The starting design was a 66-residue minibinder that laid two helices against magnesium-dependent phosphatase-1 from the PX clade.

Target sequence: MADKAEKEAVPKLVVFDCDMCLWEPEMFELQQSPTRLDEATNSVVAGTDRVKLFKGAEQALLELSTQERFSDTRVAVASSTSRKESAMACLRLFQVSPGVTANDVLSYREIYPDNKGTHFKSLQKASGIAYKDMLFFDDCNWGDNCRDVEWACPGVVTTKTPNGLTPEKWAEGLVR

Starting design: MTPLTPEERARLEGLLKRFLEEMLARFIAHARSPDGFTLATAAEMMANDANHLPLVLARFEAKRRQ

Backbone model:
């Protein structure tokens, strides 16, 4: 059972980029809409395309939804994709644990093209959580989203995931 | 690297169209941002976004080889 100090040592809000952070590939790379989960391969099927969570994303979402130390931690996504419907389909299809989808773990969904400073200002307004208590993971392959957020929303803790959210990057973000 | 089949060429053309659509959507959203947008910033953003394309093409190539 987690004690008070462990709960206070974790963020109050954990925010993930989607494309090339939680999963690969990017939503615009899909020729068709996502339609189902293939449980044998743990992948979301979109015609001949497949979307797969990074291993650290699977681990992070499971920990955030099951571990006592995260019982007061909320989870969000902040995505600049123009393909919101595809991103939402993936969130609803991926299972974190039996009967629990990735979407079920989230409290907030900021999915639209913009500078991610905009996403984080909206998250602060919706949640009431101070920037210093937010942890953000982003691949930063389309530009330095971490810098943009740090500039616009001083205090947000960021961790770059250039090769997707690996278990190592998940652990690294929590220590900061 | 092998030549693209007609099917692979059609898939690549669709991918490139969607990539350019994504770049445009991101550009327009940044241009509307109240945090400022200069000609120098616009040029830098377009160049950086175009440099994302090699990563996308690497995934396309890896997929065609499966």
């Amino acid at each position: 059972m987690a004690d008070k100090a462990e709960k206070e040592a974790v963020p109050k809000l954990v925010v993930f980029d989607c494309d090339m952070c939680l999963w690969e590939p990017e939503m615009f790379e899909l020729q068709q809409s996502p339609t189902r989960l293939d449980e044998a391969t743990n992948s979301v099927v979109a015609g001949t395309d497949r979307v797969k969570l990074f291993k650290g994303a699977e681990q992070a979402l499971l920990e955030l939804s099951t571990q006592e130390r995260f019982s007061d931690t909320r989870v969000a996504v902040a995505s600049s994709t123009s393909r919101k419907e595809s991103a939402m389909a993936c969130l609803r299809l991926f299972q974190v644990s039996p009967g629990v989808t990735a979407n079920d773990v989230l409290s907030y969904r900021e999915i639209y093209p913009d500078n991610k400073g905009t996403h984080f200002k909206s998250l602060q307004k919706a949640s009431g959580i101070a920037y210093k208590d937010m942890l953000f993971f982003d691949d930063c392959n389309w530009g330095d989203n971490c810098r943009d957020v740090e500039w616009a929303c001083p205090g947000v803790v960021t961790t770059k995931t250039p090769n997707g959210l690996t278990p190592e990057k998940w652990a690294e973000g929590l220590v900061r | 690297m092998t030549p693209l089949t007609p099917e692979e060429r059609a898939r690549l053309e669709g991918l490139l169209k969607r990539f350019l659509e994504e770049m445009l959507a991101r550009f327009i959203a940044h241009a509307r941002s109240p945090d400022g947008f200069t000609l120098a910033t616009a040029a830098e953003m377009m160049a950086n976004d175009a440099n994302h394309l090699p990563l996308v093409l690497a995934r396309f190539e890896a997929k065609r080889r499966q």

All structures and effects came from comparing computed complexes, and none was measured.

On the binder's first helix, Leu15, Phe19 and Met23 together covered target Phe28 and Trp142, while Arg18 and Glu22 made hydrogen bonds to the target's backbone. On the second, His52 and Arg59 engaged target Glu26. Each trial mutated the template, meaning the best design so far. Residues belong to the binder unless marked as the target's.

## Trial 1: Positions 15 and 19

Leu15 to Phe with Phe19 to Tyr merited a look because the pair impaired predicted binding. Tyr19 kept its predecessor's contacts with target Phe28 and Trp142, but position 15 lost target Phe28, and His52 lost its hydrogen bond to target Trp142. The larger side chains may have disturbed the fit, though neither was tested alone here.

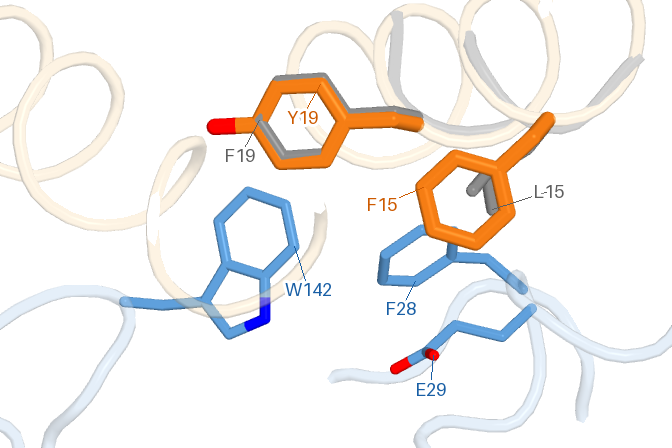
Leu15 to Phe and Phe19 to Tyr, with old side chains gray, new ones orange, and target Phe28, Glu29 and Trp142 blue. In every panel, a dashed line is a polar contact in that particular model; the discussion ignores those that don't recur across predictions.

## Trial 2: Position 30

Here His30 to Arg was examined, and predicted binding was essentially unaffected. On the first helix, histidine had rested against target Asn115, and arginine reached target Asp114 as well. The opposite charges formed no salt bridge, and the template kept histidine.

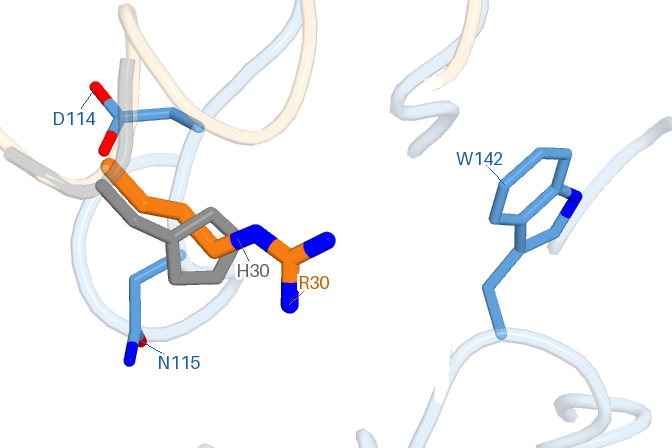
His30 to Arg, with target Asp114, Asn115 and Trp142.

## Trial 3: Positions 22 and 56

Engineered into the template, Glu22 to Met and Val56 to His greatly loosened modelled binding. Methionine still lay against target Phe28 and Trp142 but lost glutamate's hydrogen bonds to the side chain and backbone of target Ser82. On the second helix, His56 touched target Phe28 and Glu29 as valine had. This pointed to position 22 without isolating it.

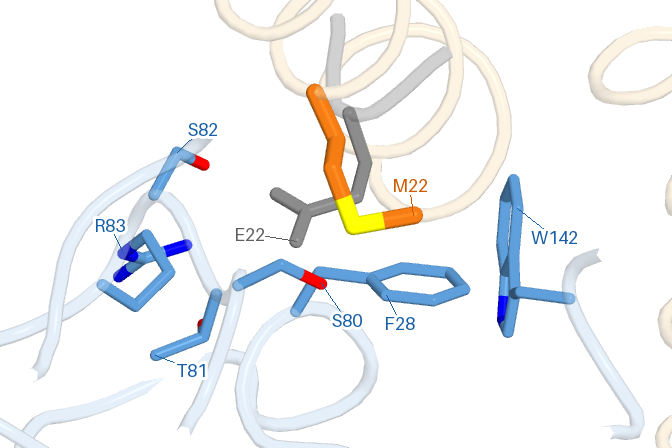
Glu22 to Met, with target Phe28, Ser82, Arg83 and Trp142.

## Trial 4: Positions 11 and 25

The variant carrying Arg11 to Gln and Ala25 to Ile was set against the template, and its predicted binding was about the same. Gln11 gave up a hydrogen bond to target Thr48 and only grazed target Gln31. Ile25 settled against target Ser82 and Pro113, which alanine had scarcely reached. The effects may have been small or may have cancelled, and neither mutation was kept.

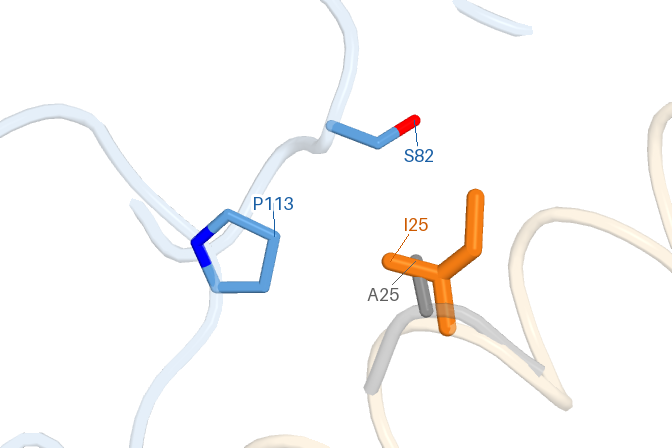
Ala25 to Ile, with target Ser82 and Pro113.

## Trial 5: Positions 11 and 18

Arg11 to Lys with Arg18 to Lys was a loss for predicted binding. Arg18 had hydrogen-bonded to the backbone of target Phe28, Glu29 and Leu30, and lysine held only the last of these bonds. Lys11 lost the bond to target Thr48. Since charge was conserved, the reach and hydrogen bonding of arginine's guanidinium group probably mattered.

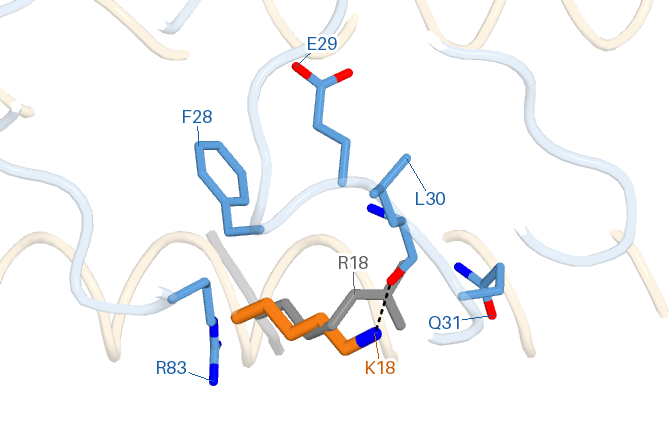
Arg18 to Lys, with target Phe28, Glu29 and Leu30.

## Trial 6: Position 33

Ser33 to His deserved attention because it improved predicted binding. From its place in the binder's loop, serine had hardly reached target Asp114. The longer histidine leaned on that aspartate and hydrogen-bonded to it, which plausibly secured this edge of the interface. The variant became the template.

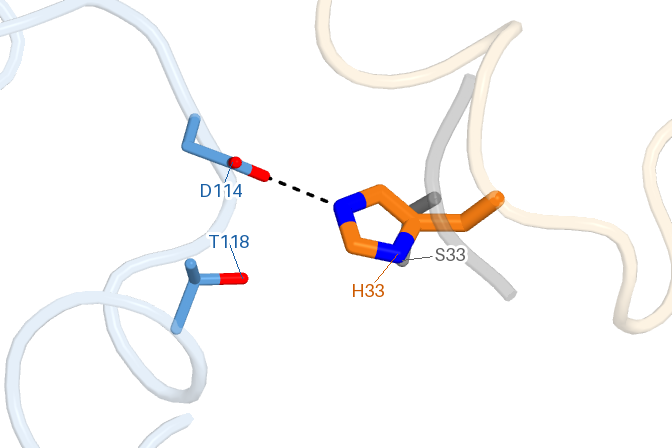
Ser33 to His, with target Asp114 and Thr118.

## Trial 7: Position 22

When Glu22 to Leu was examined, modelled binding was greatly diminished. Leucine kept the contacts with target Phe28 and Trp142 but could not hydrogen-bond to target Ser82, and Arg18 now sat close to the like charge of target Arg83. This single mutation suggested that the site needed glutamate's polar tip.

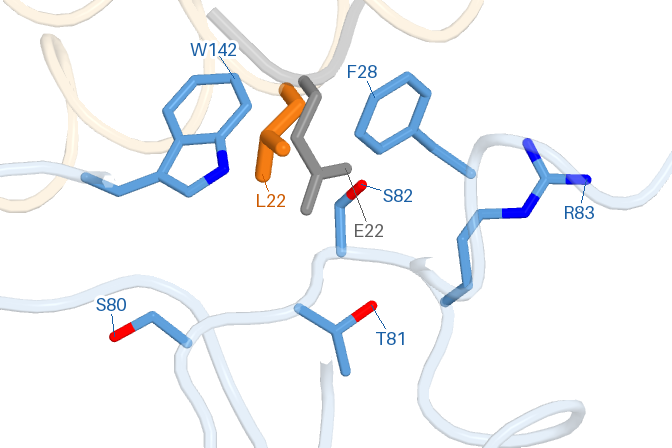
Glu22 to Leu, with target Phe28, Ser82, Arg83 and Trp142.

## Trial 8: Positions 18 and 22

Introduced together, Arg18 to Lys and Glu22 to Leu sharply weakened predicted binding. The binder could no longer be placed reliably on the target, so no new contacts could be read. Both original side chains had gripped the target's backbone, and replacing them may have left the first helix poorly anchored.

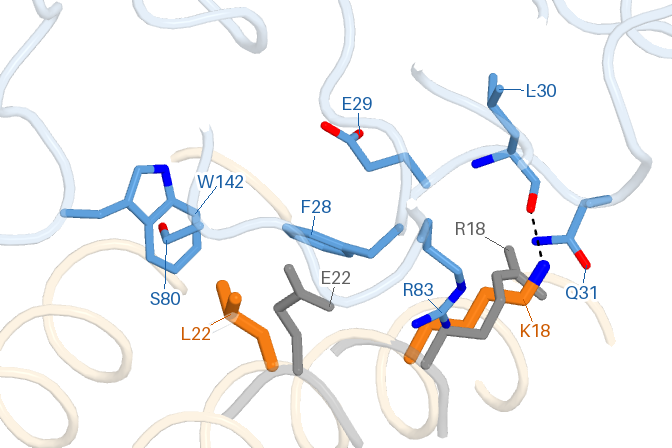
Arg18 to Lys and Glu22 to Leu, with target Phe28, Glu29, Arg83 and Trp142.

## Trial 9: Position 30

Compared with the template, the His30 to Tyr variant was practically indistinguishable in predicted binding. Like arginine before it, tyrosine kept target Asn115 and added contact with target Asp114. Extra surface here seemed to be worth little, and histidine stayed.

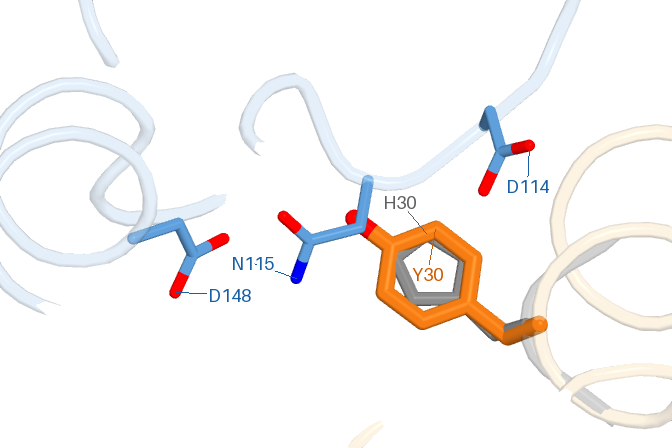
His30 to Tyr, with target Asp114, Asn115 and Asp148.

## Trial 10: Position 11

Arg11 to Lys was neutral for predicted binding and was not kept. In this template, arginine touched target Gln31 and formed a salt bridge with target Asp49, whereas lysine retained only the former contact. This tolerance suggested that position 18 had caused the loss in trial 5.

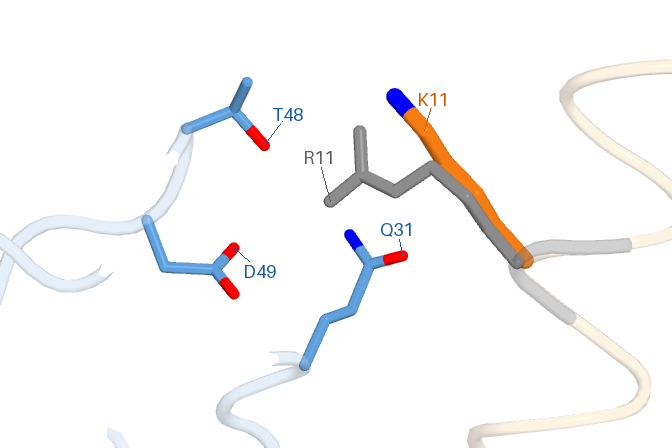
Arg11 to Lys, with target Gln31, Thr48 and Asp49.

## Trial 11: Positions 22 and 25

Glu22 to Val with Ala25 to Ile was instructive because it impaired computed binding. Valine lost the hydrogen bonds to target Ser82, and Arg18 lost its bond to target Leu30. Ile25 added nonpolar contact with target Ser82. The decline was milder than with leucine at position 22, but either valine or Ile25 could have accounted for that.

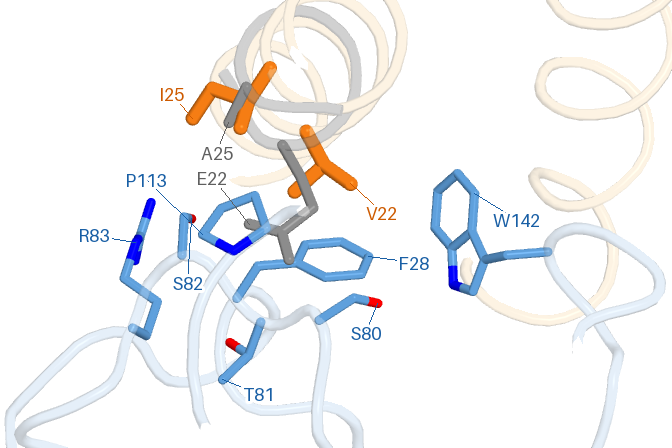
Glu22 to Val and Ala25 to Ile, with target Phe28, Ser82, Pro113 and Trp142.

## Trial 12: Position 18

Here Arg18 to Trp was tested, and predicted binding fell steeply. The indole lay against target Phe28 and Gln31 but made none of arginine's backbone hydrogen bonds, and Glu21 lost its salt bridge to target Arg83. New contacts elsewhere, including a bridge from Glu44 to target Arg147, did not compensate.

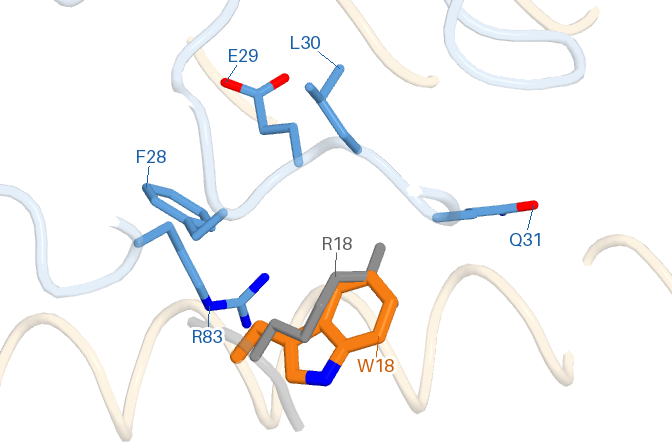
Arg18 to Trp, with target Phe28, Glu29, Leu30, Gln31 and Arg83.

## Trial 13: Position 18

Built into the template, Arg18 to Tyr greatly loosened modelled binding. Tyrosine touched target Phe28 and Arg83 just as arginine had, but the bonds to the backbone of target Phe28, Glu29 and Leu30 disappeared. With other contacts unchanged, those bonds were the likeliest explanation.

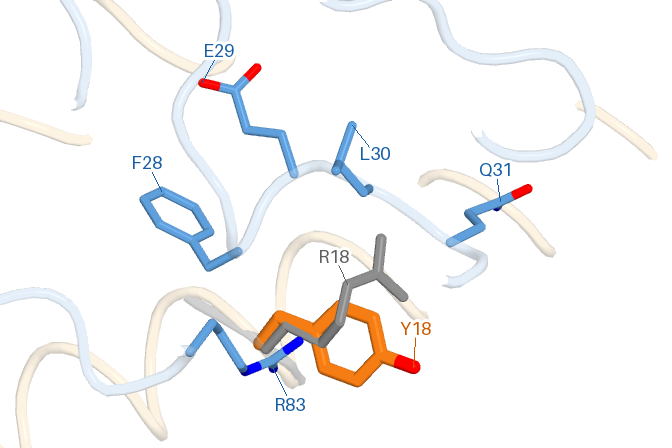
Arg18 to Tyr, with target Phe28, Glu29, Leu30 and Arg83.

## Trial 14: Position 18

The Arg18 to Met variant was set against the template, and its predicted binding was inferior. Methionine touched target Phe28 without bonding to the backbone, and Leu15 lost contact with that ring. A flexible chain may have fitted more easily than the aromatic replacements, which would explain the smaller penalty.

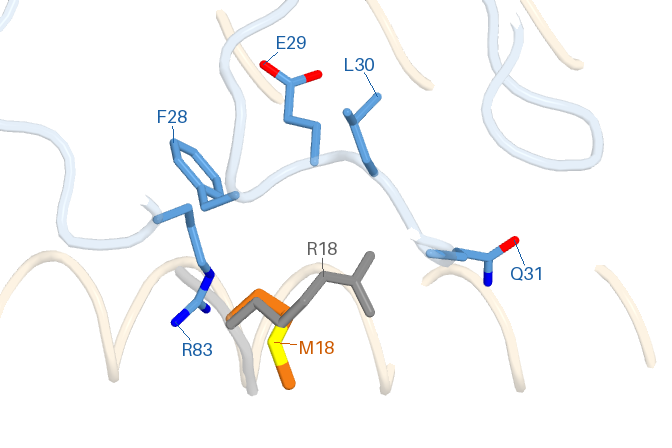
Arg18 to Met, with target Phe28, Glu29 and Leu30.

## Trial 15: Position 15

Leu15 to Tyr was a loss for computed binding. Leucine had contacted target Phe28 and Glu29, while tyrosine reached only the glutamate. Phenylalanine had behaved likewise in trial 1, suggesting that a branched aliphatic side chain fitted beside target Phe28 better than a ring did.

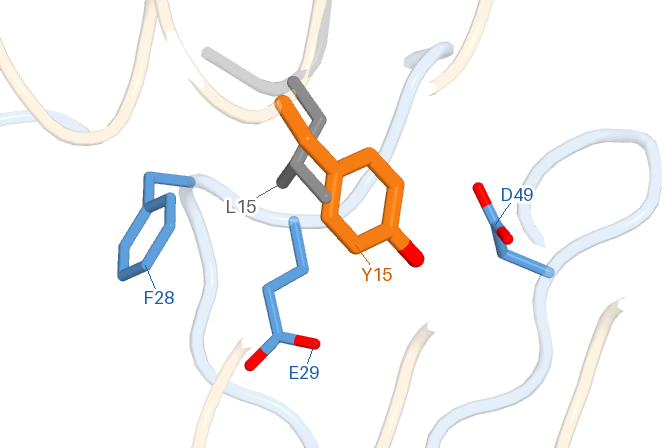
Leu15 to Tyr, with target Phe28, Glu29 and Asp49.

## Trial 16: Positions 19 and 49

Phe19 to Trp with Asp49 to Phe was notable because it improved predicted binding. Trp19 spanned target Phe28 and Trp142 as before, but with a larger ring. On the second helix, Phe49 replaced a charged group against target Trp142. Elsewhere, Glu44 gained a salt bridge to target Arg147, while His52 lost its bond to the backbone of target Asn141. Better burial of the target's tryptophan was a plausible cause, though neither mutation could be credited alone. Both entered the template.

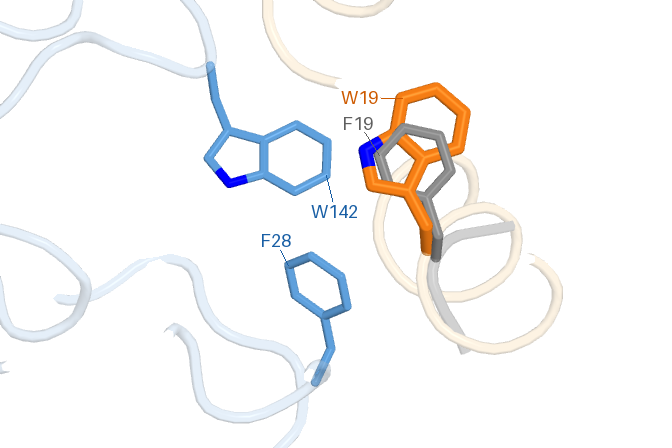
Phe19 to Trp, with target Phe28 and Trp142.

## Trial 17: Positions 21 and 48

Glu21 to Met and Asn48 to Tyr were examined together, and modelled binding hardly moved. Methionine gave up the salt bridge to target Arg83, while tyrosine extended position 48's contact from target Gly143 to target Trp142 and Asp144. The changes may have offset each other, and neither was kept.

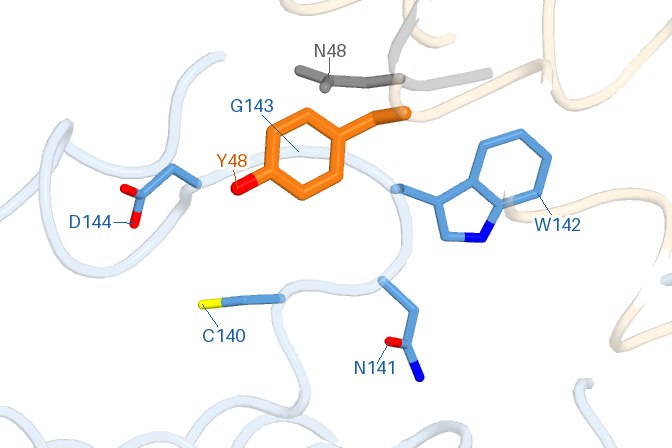
Asn48 to Tyr, with target Trp142, Gly143 and Asp144.

## Trial 18: Position 26

Engineered into the template, Arg26 to Leu preserved predicted binding. Leucine lost contact with target Ser80 but stayed against target Trp142, and Glu22 gained a hydrogen bond to target Thr81. The charge appeared dispensable at this first-helix position, but without a gain the template stood.

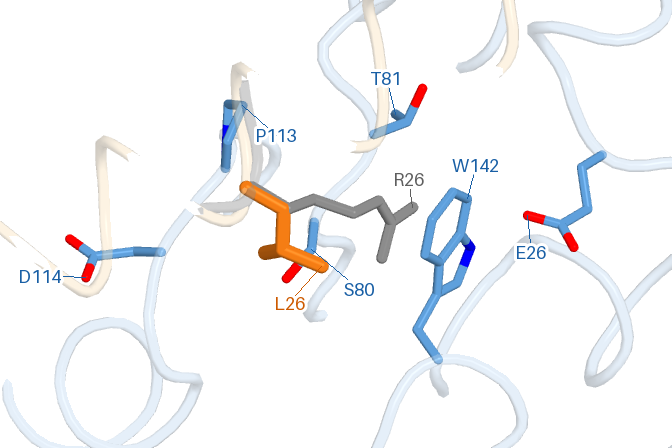
Arg26 to Leu, with target Ser80, Thr81 and Trp142.

## What the target favored

The best predicted binder carried Phe19 to Trp, Ser33 to His and Asp49 to Phe.

Final design: MTPLTPEERARLEGLLKRWLEEMLARFIAHARHPDGFTLATAAEMMANFANHLPLVLARFEAKRRQ

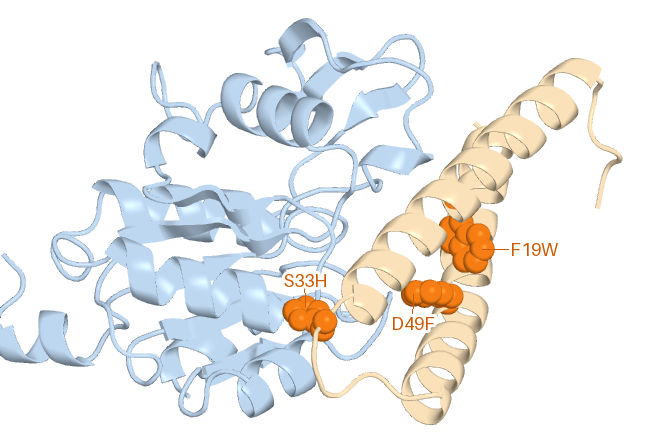
The final complex, with the target pale blue, the binder pale orange and the changed side chains as orange spheres.

The predictions favored two polar anchors: arginine at position 18, bonded to the backbone around target Phe28, and glutamate at 22, bonded to target Ser82. They also favored nonpolar cover for target Phe28 and Trp142, supplied by leucine at 15 and the pairing of tryptophan at 19 with phenylalanine at 49, along with a histidine at 33 that reached target Asp114.

Positions 11, 26 and 30 tolerated the single mutations tried. The changes to avoid, by these predictions, were aromatic rings at 15, hydrophobic residues at 22, and any of the tested substitutes for arginine at 18.